The site on the NTF2-related export protein-like protein of Temnothorax poses a problem of mixed chemistry. Its strands and loops set nonpolar side chains among charged ones, so a binder must cover greasy surface without stranding polar groups away from water. Here a 90-residue minibinder is altered in rounds, each starting from the best design so far, the incumbent. All structures and outcomes are computed predictions, plausible but untested by experiment.

Target sequence, possibly a single domain: MVLCIFNAYDFDNKHLQNLLDPTIAKVRDFTQLYYEFLDNNRDMVLSMYVDHSFVIWNEHTIAGKEEIKNLWQKLPTSRHMMDSFEAYAIAADQTIFMVKINGFVEYEGYRRLKIRNNLMITAVDNSLKVVNDSIRVTLDNITTSL

Starting binder: MENLLDVPEGDKLTKKELKSIKKAFKAMKKNGGTALFNIALGQGDEEFEEELKEKVKEARELYKKAKSEEEAKEKVAKLFLEFFDKKINE

The two are predicted to dock like this:
């Protein structure tokens, strides 16, 4: 039985399961690898998607692996810094995870930006895949000129 | 796409961003919204996040009262589409 996301989601509890939980640790390691590929080996990140994966980048919706490849090719070299990580197992059989990440990203030639990712991750045949990465990138409002 | 790094200054979702989320939600509503509700969570300002949390609570009640999973999915999809339409037209 697929557990409804609304039954598993606890709005008042900002802390998820213990990060030492082996399943949550696996999801965290997968997420760190995802950013490592985006930063250091972008061609490999496409292996982390499925055919129907999509990305939202601010106001843009990018659907399918080819369009996602084009998105990543248009961005300069990046360095991601994960500031916070929250993960939810949203199916009882642990086949679907929601991950919320807040952090920063530095693109070559640009100042540091604030970034927020909502990942939908599935487990299929002992493999994790990103079905969706919903990304909001904004100015980092640190005042440096004063 | 050449404006990918011309980014918003603040936390409030713009109308263009809300429209993009709505389009993604409509494209995936047949999945019962499991993947789609996560698209917007944590992406807006405090007011938006509180309103979204209230809509998720309403969706829980629709799932409890529905006669079938398909009925629940239809009602929840309508709930979130109406919410996004409201936010877009503010």
């Amino acid at each position: 039985m697929v557990l409804c996301i609304f039954n598993a989601y606890d709005f008042d509890n900002k802390h998820l399961q213990n990060l030492l939980d082996p399943t949550i640790a696996k999801v965290r390691d997968f997420t760190q690898l995802y950013y490592e590929f985006l930063d250091n080996n972008r061609d490999m990140v496409l292996s982390m998607y499925v055919d129907h994966s999509f990305v939202i980048w601010n106001e843009h919706t990018i659907a399918g692996k080819e369009e996602i490849k084009n998105l990543w090719q248009k961005l300069p070299t990046s360095r991601h810094m994960m500031d916070s990580f929250e993960a939810y197992a949203i199916a009882a059989d642990q086949t679907i995870f929601m991950v919320k990440i807040n952090g920063f990203v530095e693109y070559e030639g640009y100042r540091r930006l604030k970034i927020r990712n909502n990942l939908m991750i599935t487990a299929v045949d002992n493999s994790l895949k990103v079905v969706n990465d919903s990304i909001r990138v904004t100015l980092d409002n640190i005042t440096t000129s004063l | 796409m050449e404006n990918l790094l011309d980014v918003p200054e603040g936390d409030k979702l713009t109308k263009k961003e809300l429209k993009s989320i709505k389009k993604a939600f409509k494209a995936m509503k047949k999945n019962g919204g499991t993947a789609l509700f996560n698209i917007a969570l944590g992406q807006g300002d405090e007011e938006f996040e509180e309103e979204l949390k209230e809509k998720v609570k309403e969706a829980r009640e629709l799932y409890k009262k529905a006669k079938s999973e398909e009925e629940a999915k239809e009602k929840v999809a309508k709930l979130f589409l109406e919410f996004f339409d409201k936010k877009i037209n503010e």

Edits always refer to binder residues.

## Round 1: position 45

With Asp45 to Tyr applied, binding to the target is presumably reduced. Asp45, in helix 2, has no steady partner, and the new ring only grazes target Lys14 and Lys100. Binder Glu46 gains a salt bridge to target Arg116, but binder Asp11 loses its own, and the backbone of binder Asn38 and Leu41 releases target Asn118. These losses may outweigh the gain.

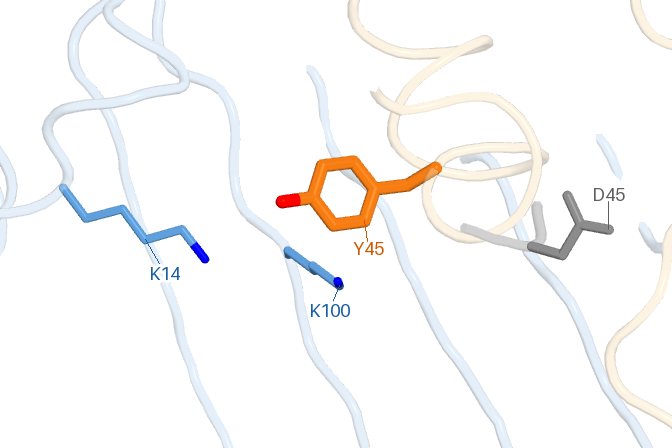
Asp45 to Tyr near target Lys14 and Lys100, with the old side chain gray, the new one orange and target residues blue. In every panel, a dashed line is a polar contact in that particular model; the text counts only contacts that most of the models share.

## Round 2: position 48

With Phe48 to Tyr introduced, the predicted affinity holds about steady. Neither ring at this helix 2 position makes lasting contact with the target, which probably leaves the added hydroxyl nothing to contribute. The edit is not retained.

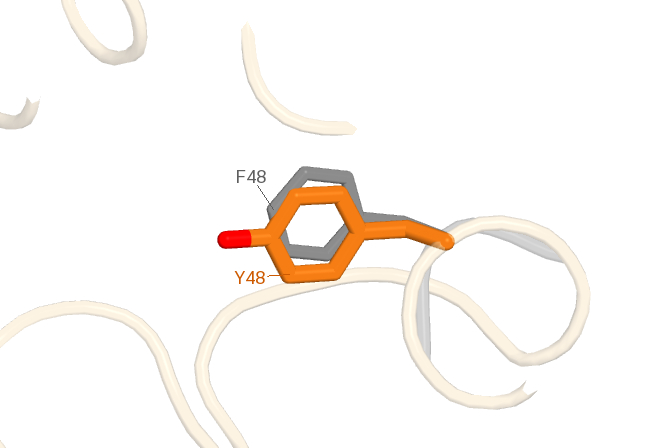
Phe48 to Tyr, with no target residue close enough to draw.

## Round 3: positions 13, 37 and 41

Carrying Leu13 to Met, Phe37 to Met and Leu41 to Thr, the binder is predicted to interact far more weakly than the incumbent. No reliable complex emerges. In the incumbent, loop residue Leu13 rests on target Arg136, while in helix 2 Phe37 meets target Ile5 and Phe6, and Leu41 meets target Tyr9 and Met98. Disturbing these nonpolar contacts together may be too much, but no single edit can be blamed.

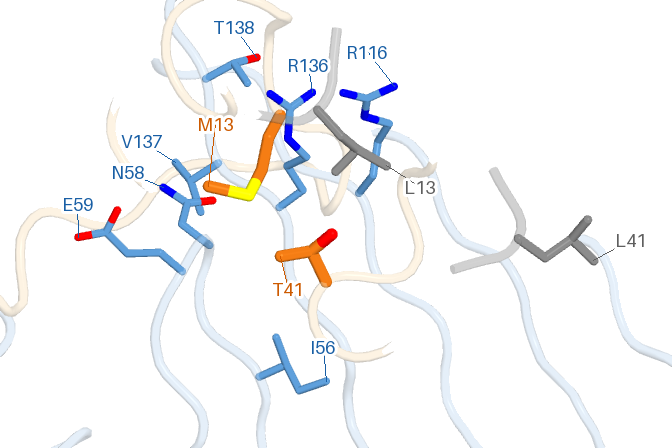
Leu41 to Thr and Leu13 to Met, laid onto the earlier pose near target Ile56, Arg116 and Arg136.

## Round 4: position 27

With Ala27 to Ile applied, binding is presumably enhanced. Alanine at this helix 1 position makes no steady contact, whereas isoleucine reaches lightly to target Phe54, Thr61 and Ala63. Binder Ser20 also gains a hydrogen bond to the backbone of target His60, and binder Lys23 settles against target Thr61. The larger nonpolar group may help seat the helix along these strands. This variant becomes the incumbent.

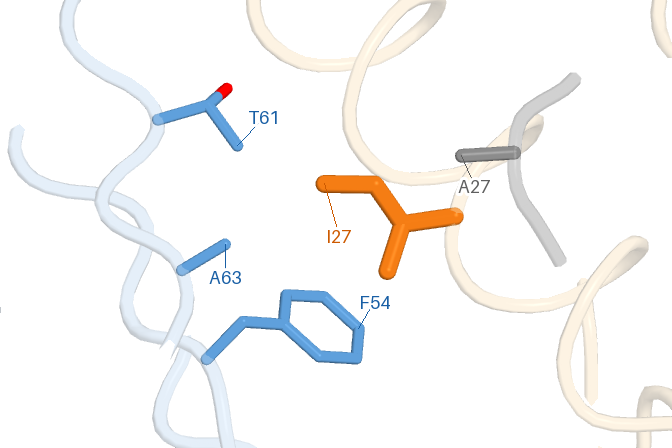
Ala27 to Ile beside target Phe54, Thr61 and Ala63.

## Round 5: position 48

With Phe48 to Tyr introduced alongside Ile27, the computed affinity is essentially unchanged. Neither ring engages the target. Binder Ala35 gains packing on target Met120 while binder Leu41 leaves target Met98, an apparently even exchange, and the incumbent stays.

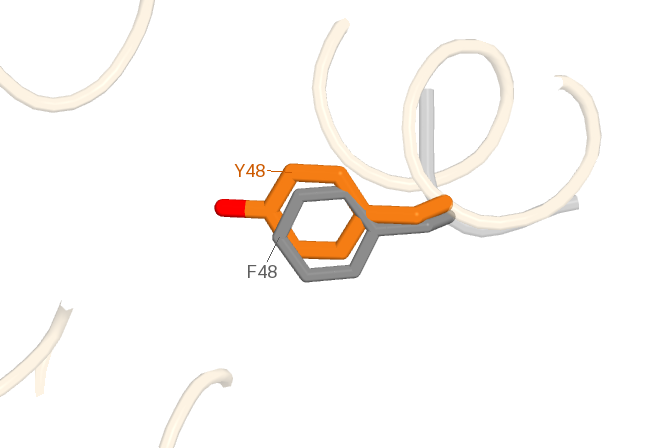
Phe48 to Tyr, with no target residue within drawing range.

## Round 6: position 69

Carrying Glu69 to Gln, the binder forms a modelled interaction that roughly matches the incumbent's. This helix 4 residue brushes target Val2 as glutamate and target Leu3 as glutamine. With no salt bridge at stake, its charge seems to matter little. The edit is set aside.

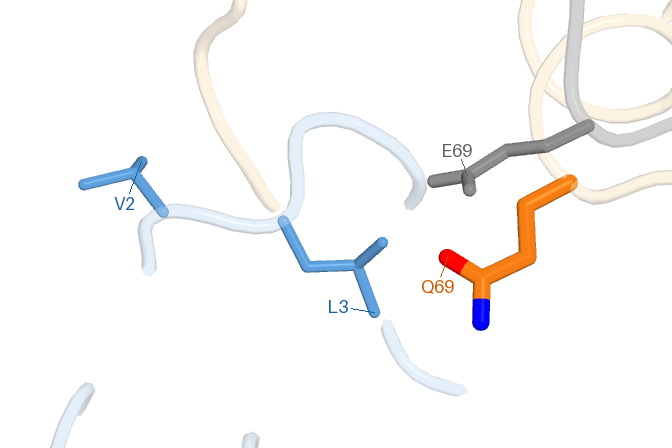
Glu69 to Gln near target Val2 and Leu3.

## Round 7: positions 37, 44 and 45

With Phe37 to Glu, Gly44 to Ser and Asp45 to Tyr applied, binding is presumably much reduced. The variant has no credible docked arrangement. Glutamate puts a charge where Phe37 lies against target Ile5, and serine adds bulk where Gly44 skims target Arg116. Either could hurt, as could the tyrosine, which is unfavorable alone in round 1.

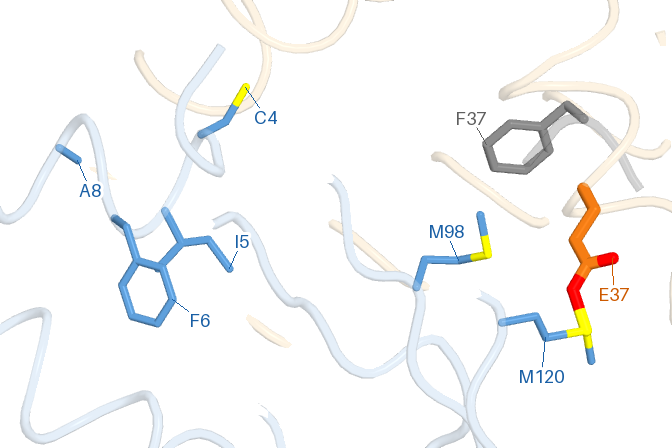
Phe37 to Glu among target Ile5, Phe6, Met98 and Met120.

## Round 8: position 41

With Leu41 to Met introduced, the expected affinity holds about steady. Methionine gives up leucine's contact with target Tyr9 but keeps the packing on target Met98 and the backbone hydrogen bond to target Asn118. A flexible side chain of similar size seems an adequate substitute, though leucine is kept.

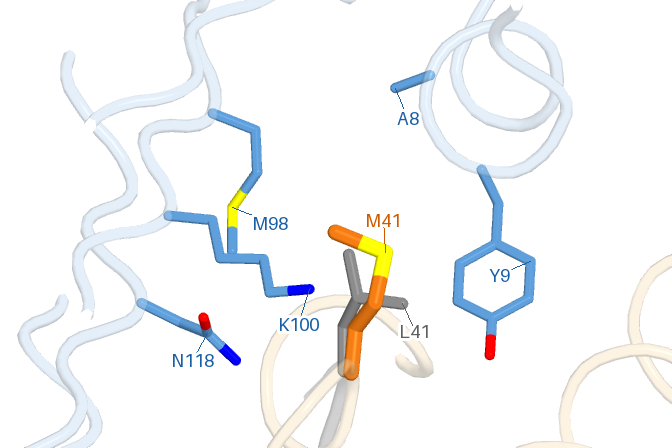
Leu41 to Met near target Tyr9, Met98 and Asn118.

## Round 9: positions 9, 43 and 45

Carrying Glu9 to Asp, Gln43 to Met and Asp45 to Tyr, the binder is predicted to interact far more strongly than the incumbent. The pose shifts. In the N-terminal loop, Asp9 preserves the contact with target Leu139 and adds a hydrogen bond to target Asn141. Gln43 hydrogen-bonds to target Arg116 and Ser134 and leans on target Arg136, whereas Met43 lies against target Tyr9, Phe11 and Met98. Tyr45 covers target Ile56 and Ser134, where aspartate has no partner.

Binder Leu36 also reaches target Ile90 and Ala91, while binder Asp11 gives up its salt bridges to target Lys114 and Arg116. Helix 2 appears to profit from trading polar contacts for nonpolar burial. Credit cannot be divided, although round 1 suggests that Tyr45 needs the right context. All three edits pass into the new incumbent.

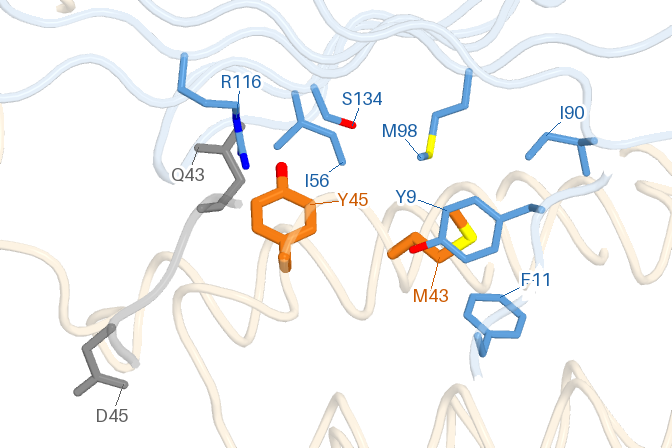
Gln43 to Met and Asp45 to Tyr, with the old binder laid onto the new pose near target Tyr9, Phe11, Ile56, Met98 and Ser134.

## Round 10: positions 37, 43 and 45

With Phe37 to Glu, Met43 to Gln and Tyr45 to Phe applied, binding is presumably greatly reduced. In the incumbent, Phe37 now sits on target Ile96, Met120 and Val131, and glutamate abandons them. Gln43 only skims target Ala89 and Met98, and as the pose moves, Phe45 leaves target Ile56 and Ser134 for Met98. Polar groups probably suit these greasy patches poorly, but the lost tyrosine hydroxyl may also count.

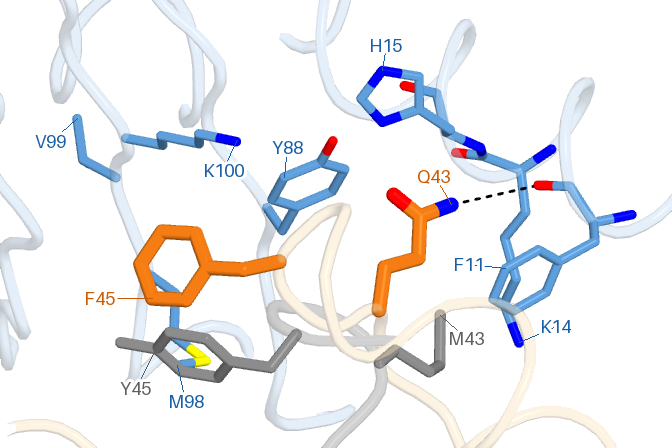
Met43 to Gln and Tyr45 to Phe, with the old binder laid onto the new pose near target Phe11, Met98 and Lys100.

## Round 11: positions 13, 24 and 56

With Leu13 to Phe, Ala24 to Val and Val56 to Ser introduced, the predicted affinity falls sharply. Phe13 still meets target Arg136, and binder position 56, in helix 3, makes no steady contact either way. Ala24 fits against target Phe54 and Ile56, but valine keeps only Ile56. The pose changes, and binder Ser20 loses backbone partners at target His60 and Thr61. The branched valine may wedge helix 1 away, though it is not tested alone.

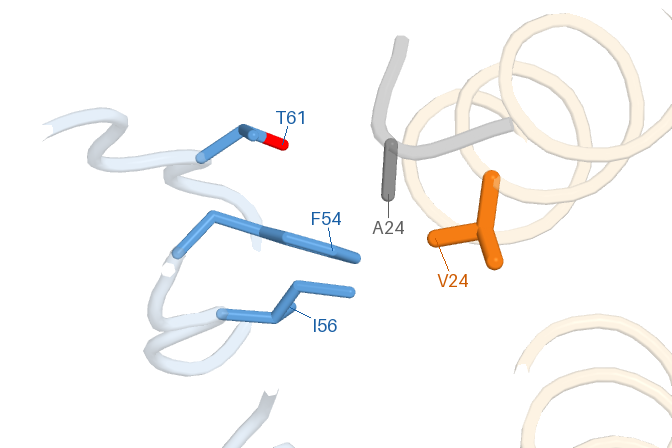
Ala24 to Val beside target Phe54, Ile56 and Thr61.

## Round 12: position 1

Carrying Met1 to Pro, the binder forms an interaction computed to be about as strong as the incumbent's. Proline drops methionine's contact with target Lys74, while binder Leu36 picks up target Phe11. Packing at this chain end seems dispensable, and the incumbent is unchanged.

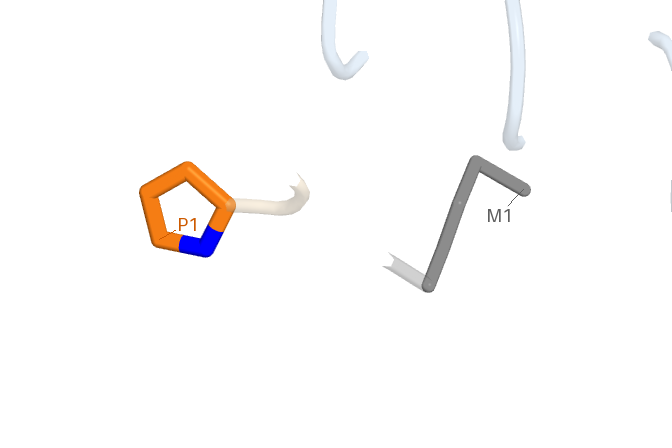
Met1 to Pro, with the old binder laid onto the new pose and no target residue near enough to draw.

## Round 13: positions 13, 28 and 41

With Leu13 to Phe, Met28 to Leu and Leu41 to Tyr applied, binding is presumably much weaker. Phe13 retains target Arg136. In helix 1, Met28 spans target Phe54 and Met120, but the shorter leucine reaches only Phe54. Tyr41 swaps leucine's glancing contacts around target Ile56 and Met120 for packing on target Phe11. Binder Ser20 and Ile27 also lose contacts, suggesting that the edits collectively unseat helix 1.

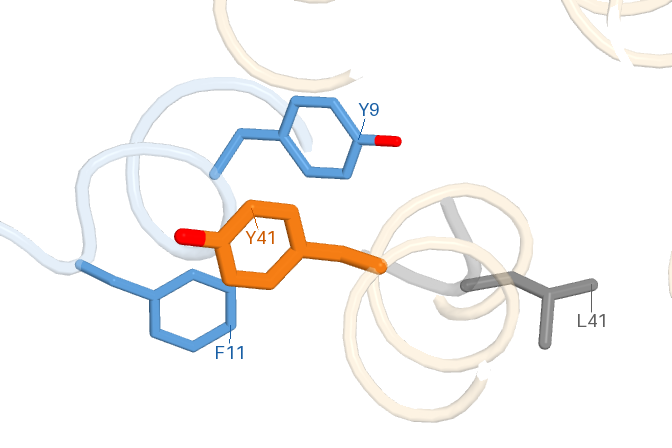
Leu41 to Tyr, with the old binder laid onto the new pose near target Tyr9 and Phe11.

## Round 14: positions 31, 44 and 47

With Asn31 to Asp, Gly44 to Ser and Glu47 to Asp introduced, the modelled affinity drops steeply. Position 31 grazes target His52 in both forms. Ser44 loses glycine's backbone hydrogen bond to target Arg116, and Asp47 forfeits glutamate's salt bridges to target Lys100 and Arg116. Aspartate keeps the charge but may lack the reach, and serine may crowd a close approach. Their shares are unresolved.

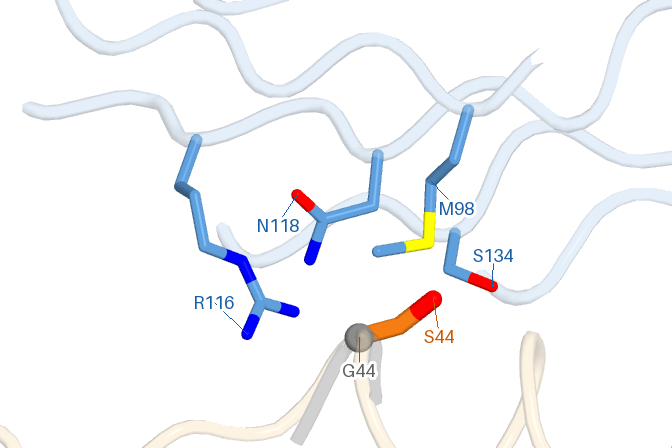
Gly44 to Ser near target Met98, Arg116, Asn118 and Ser134.

## Round 15: positions 9, 27 and 45

Carrying Asp9 to Glu, Ile27 to Val and Tyr45 to Asn, the binder is expected to interact far more weakly than the incumbent. Glu9 keeps target Leu139 but loses the hydrogen bond to target Asn141. Val27 falls short of target Ala63, and Asn45 leaves target Ile56 and Ser134, merely brushing target Arg116. The pose shifts, plausibly because all three side chains lose partners at once.

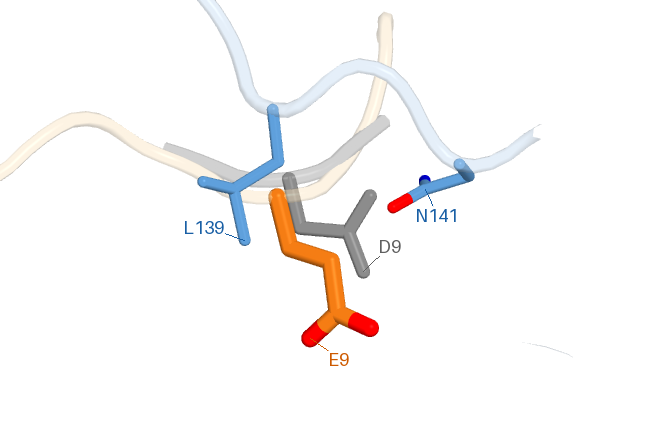
Asp9 to Glu beside target Leu139 and Asn141.

## Round 16: positions 2, 5 and 41

With Glu2 to Lys, Leu5 to Tyr and Leu41 to Gly applied, binding is presumably far weaker. No dependable pose is found. Glu2 has no steady partner, but Leu5 nestles among target Leu75, Pro76, Tyr107 and Tyr110, where tyrosine may not fit. Glycine could separately destabilize helix 2, so the cause remains open.

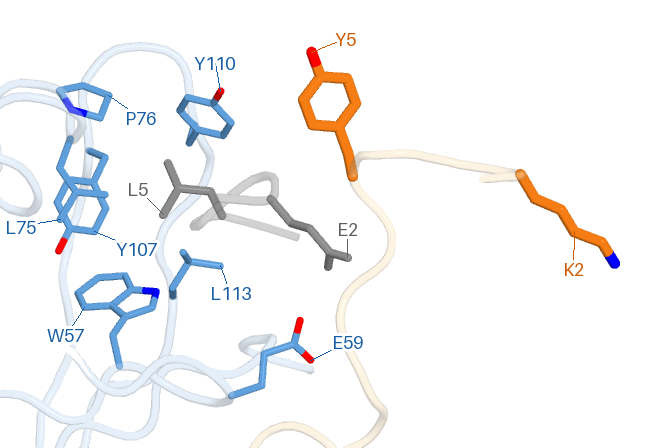
Leu5 to Tyr and Glu2 to Lys, laid onto the earlier pose near target Leu75, Pro76, Tyr107 and Tyr110.

## Round 17: position 20

With Ser20 to Ile introduced, the predicted affinity falls greatly. Ser20, in helix 1, hydrogen-bonds to the backbone of target Glu59, His60 and Thr61 and to the Thr61 side chain. Isoleucine keeps only packing on target Glu59, and binder Glu17, Lys23 and Ile27 lose contacts too. This single edit suggests that the target's strand edge needs a small hydrogen-bonding partner, which nonpolar bulk cannot replace.

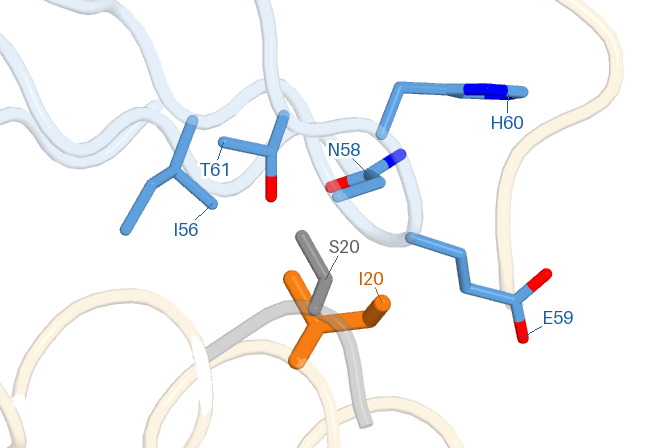
Ser20 to Ile against target Glu59, His60 and Thr61.

## Round 18: positions 24, 40 and 46

Carrying Ala24 to Gln, Ala40 to Ser and Glu46 to Asp, the binder forms a modelled interaction weaker than the incumbent's. Gln24 retains target Phe54 and Ile56, Ser40 makes firmer contact with target Met98, and Asp46 gains a salt bridge to target Lys100. However, binder Ser20 loses hydrogen bonds to target His60 and Thr61. As in round 11, a larger residue at position 24 may displace it, though the companion edits cloud this inference.

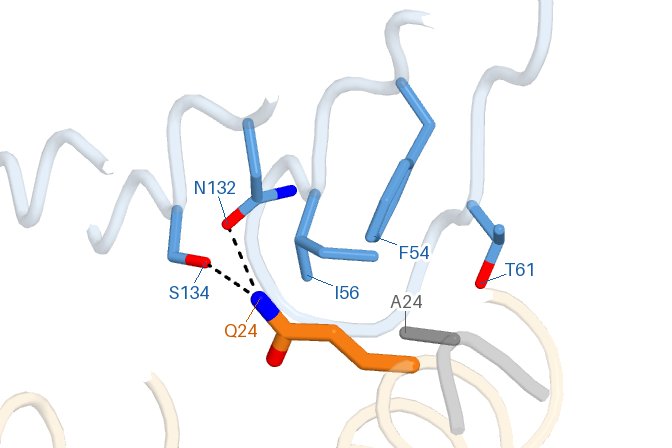
Ala24 to Gln near target Phe54, Ile56 and Thr61.

## Round 19: position 48

With Phe48 to Val applied, binding is presumably maintained. In the incumbent, Phe48 lies on target Arg116 and Arg136, whereas valine only grazes Arg116. Binder Ser20 loses target His60 and binder Ile27 loses target Ala63, while binder Asp11 regains target Lys114 and Arg136. Because Asp11 does the same in much poorer variants, these contacts do not clearly explain the tie. Phe48 stays.

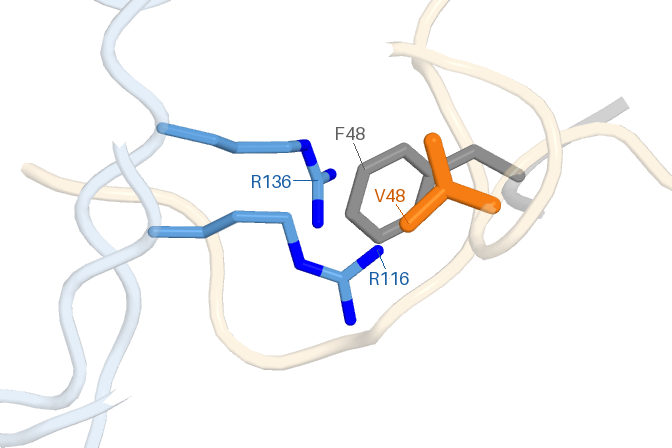
Phe48 to Val beside target Arg116 and Arg136.

## The resulting design

The best design is that of round 9, combining Glu9 to Asp, Ala27 to Ile, Gln43 to Met and Asp45 to Tyr. Its interface is modelled with confidence, and its predicted binding is far stronger than that of the starting binder.

Final binder: MENLLDVPDGDKLTKKELKSIKKAFKIMKKNGGTALFNIALGMGYEEFEEELKEKVKEARELYKKAKSEEEAKEKVAKLFLEFFDKKINE

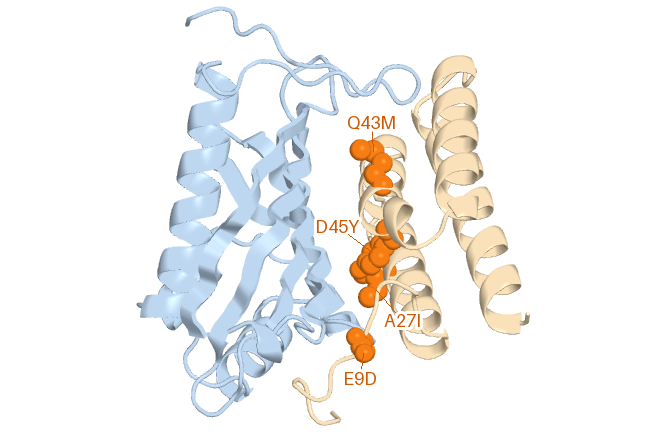
The final complex, with the target pale blue, the binder pale orange and side chains that differ from the start as orange spheres.

## What the target wants

In helix 1, the predictions favor a small hydrogen-bonding residue at binder position 20, facing target Glu59 to Thr61, and a sizeable nonpolar one at 27, near target Ala63. Single edits support both. Combined edits suggest keeping Ala24 small and Met28 long against target Phe54.

In helix 2, also on evidence from combined edits, they favor nonpolar coverage: Phe37 on target Ile96, Met120 and Val131, Met43 on target Tyr9, Phe11 and Met98, and, in that context, Tyr45 on target Ile56 and Ser134. Binder Gly44 and Glu47 supply the close approach and long acidic side chain that appear to suit target Arg116 and Lys100. In the binder's N-terminal loop, the favored design keeps Leu5 against target Tyr107 and Tyr110, and Asp9 beside target Asn141.

Binder positions 1, 48 and 69 tolerate the edits tried. The predictions argue against bulk at position 20 and, less certainly, against bulk at 24 or 44, polar groups at 37 or 43, and a shorter acid at 47. They give little reason to pursue new salt bridges at the cost of the fit along the target's strands.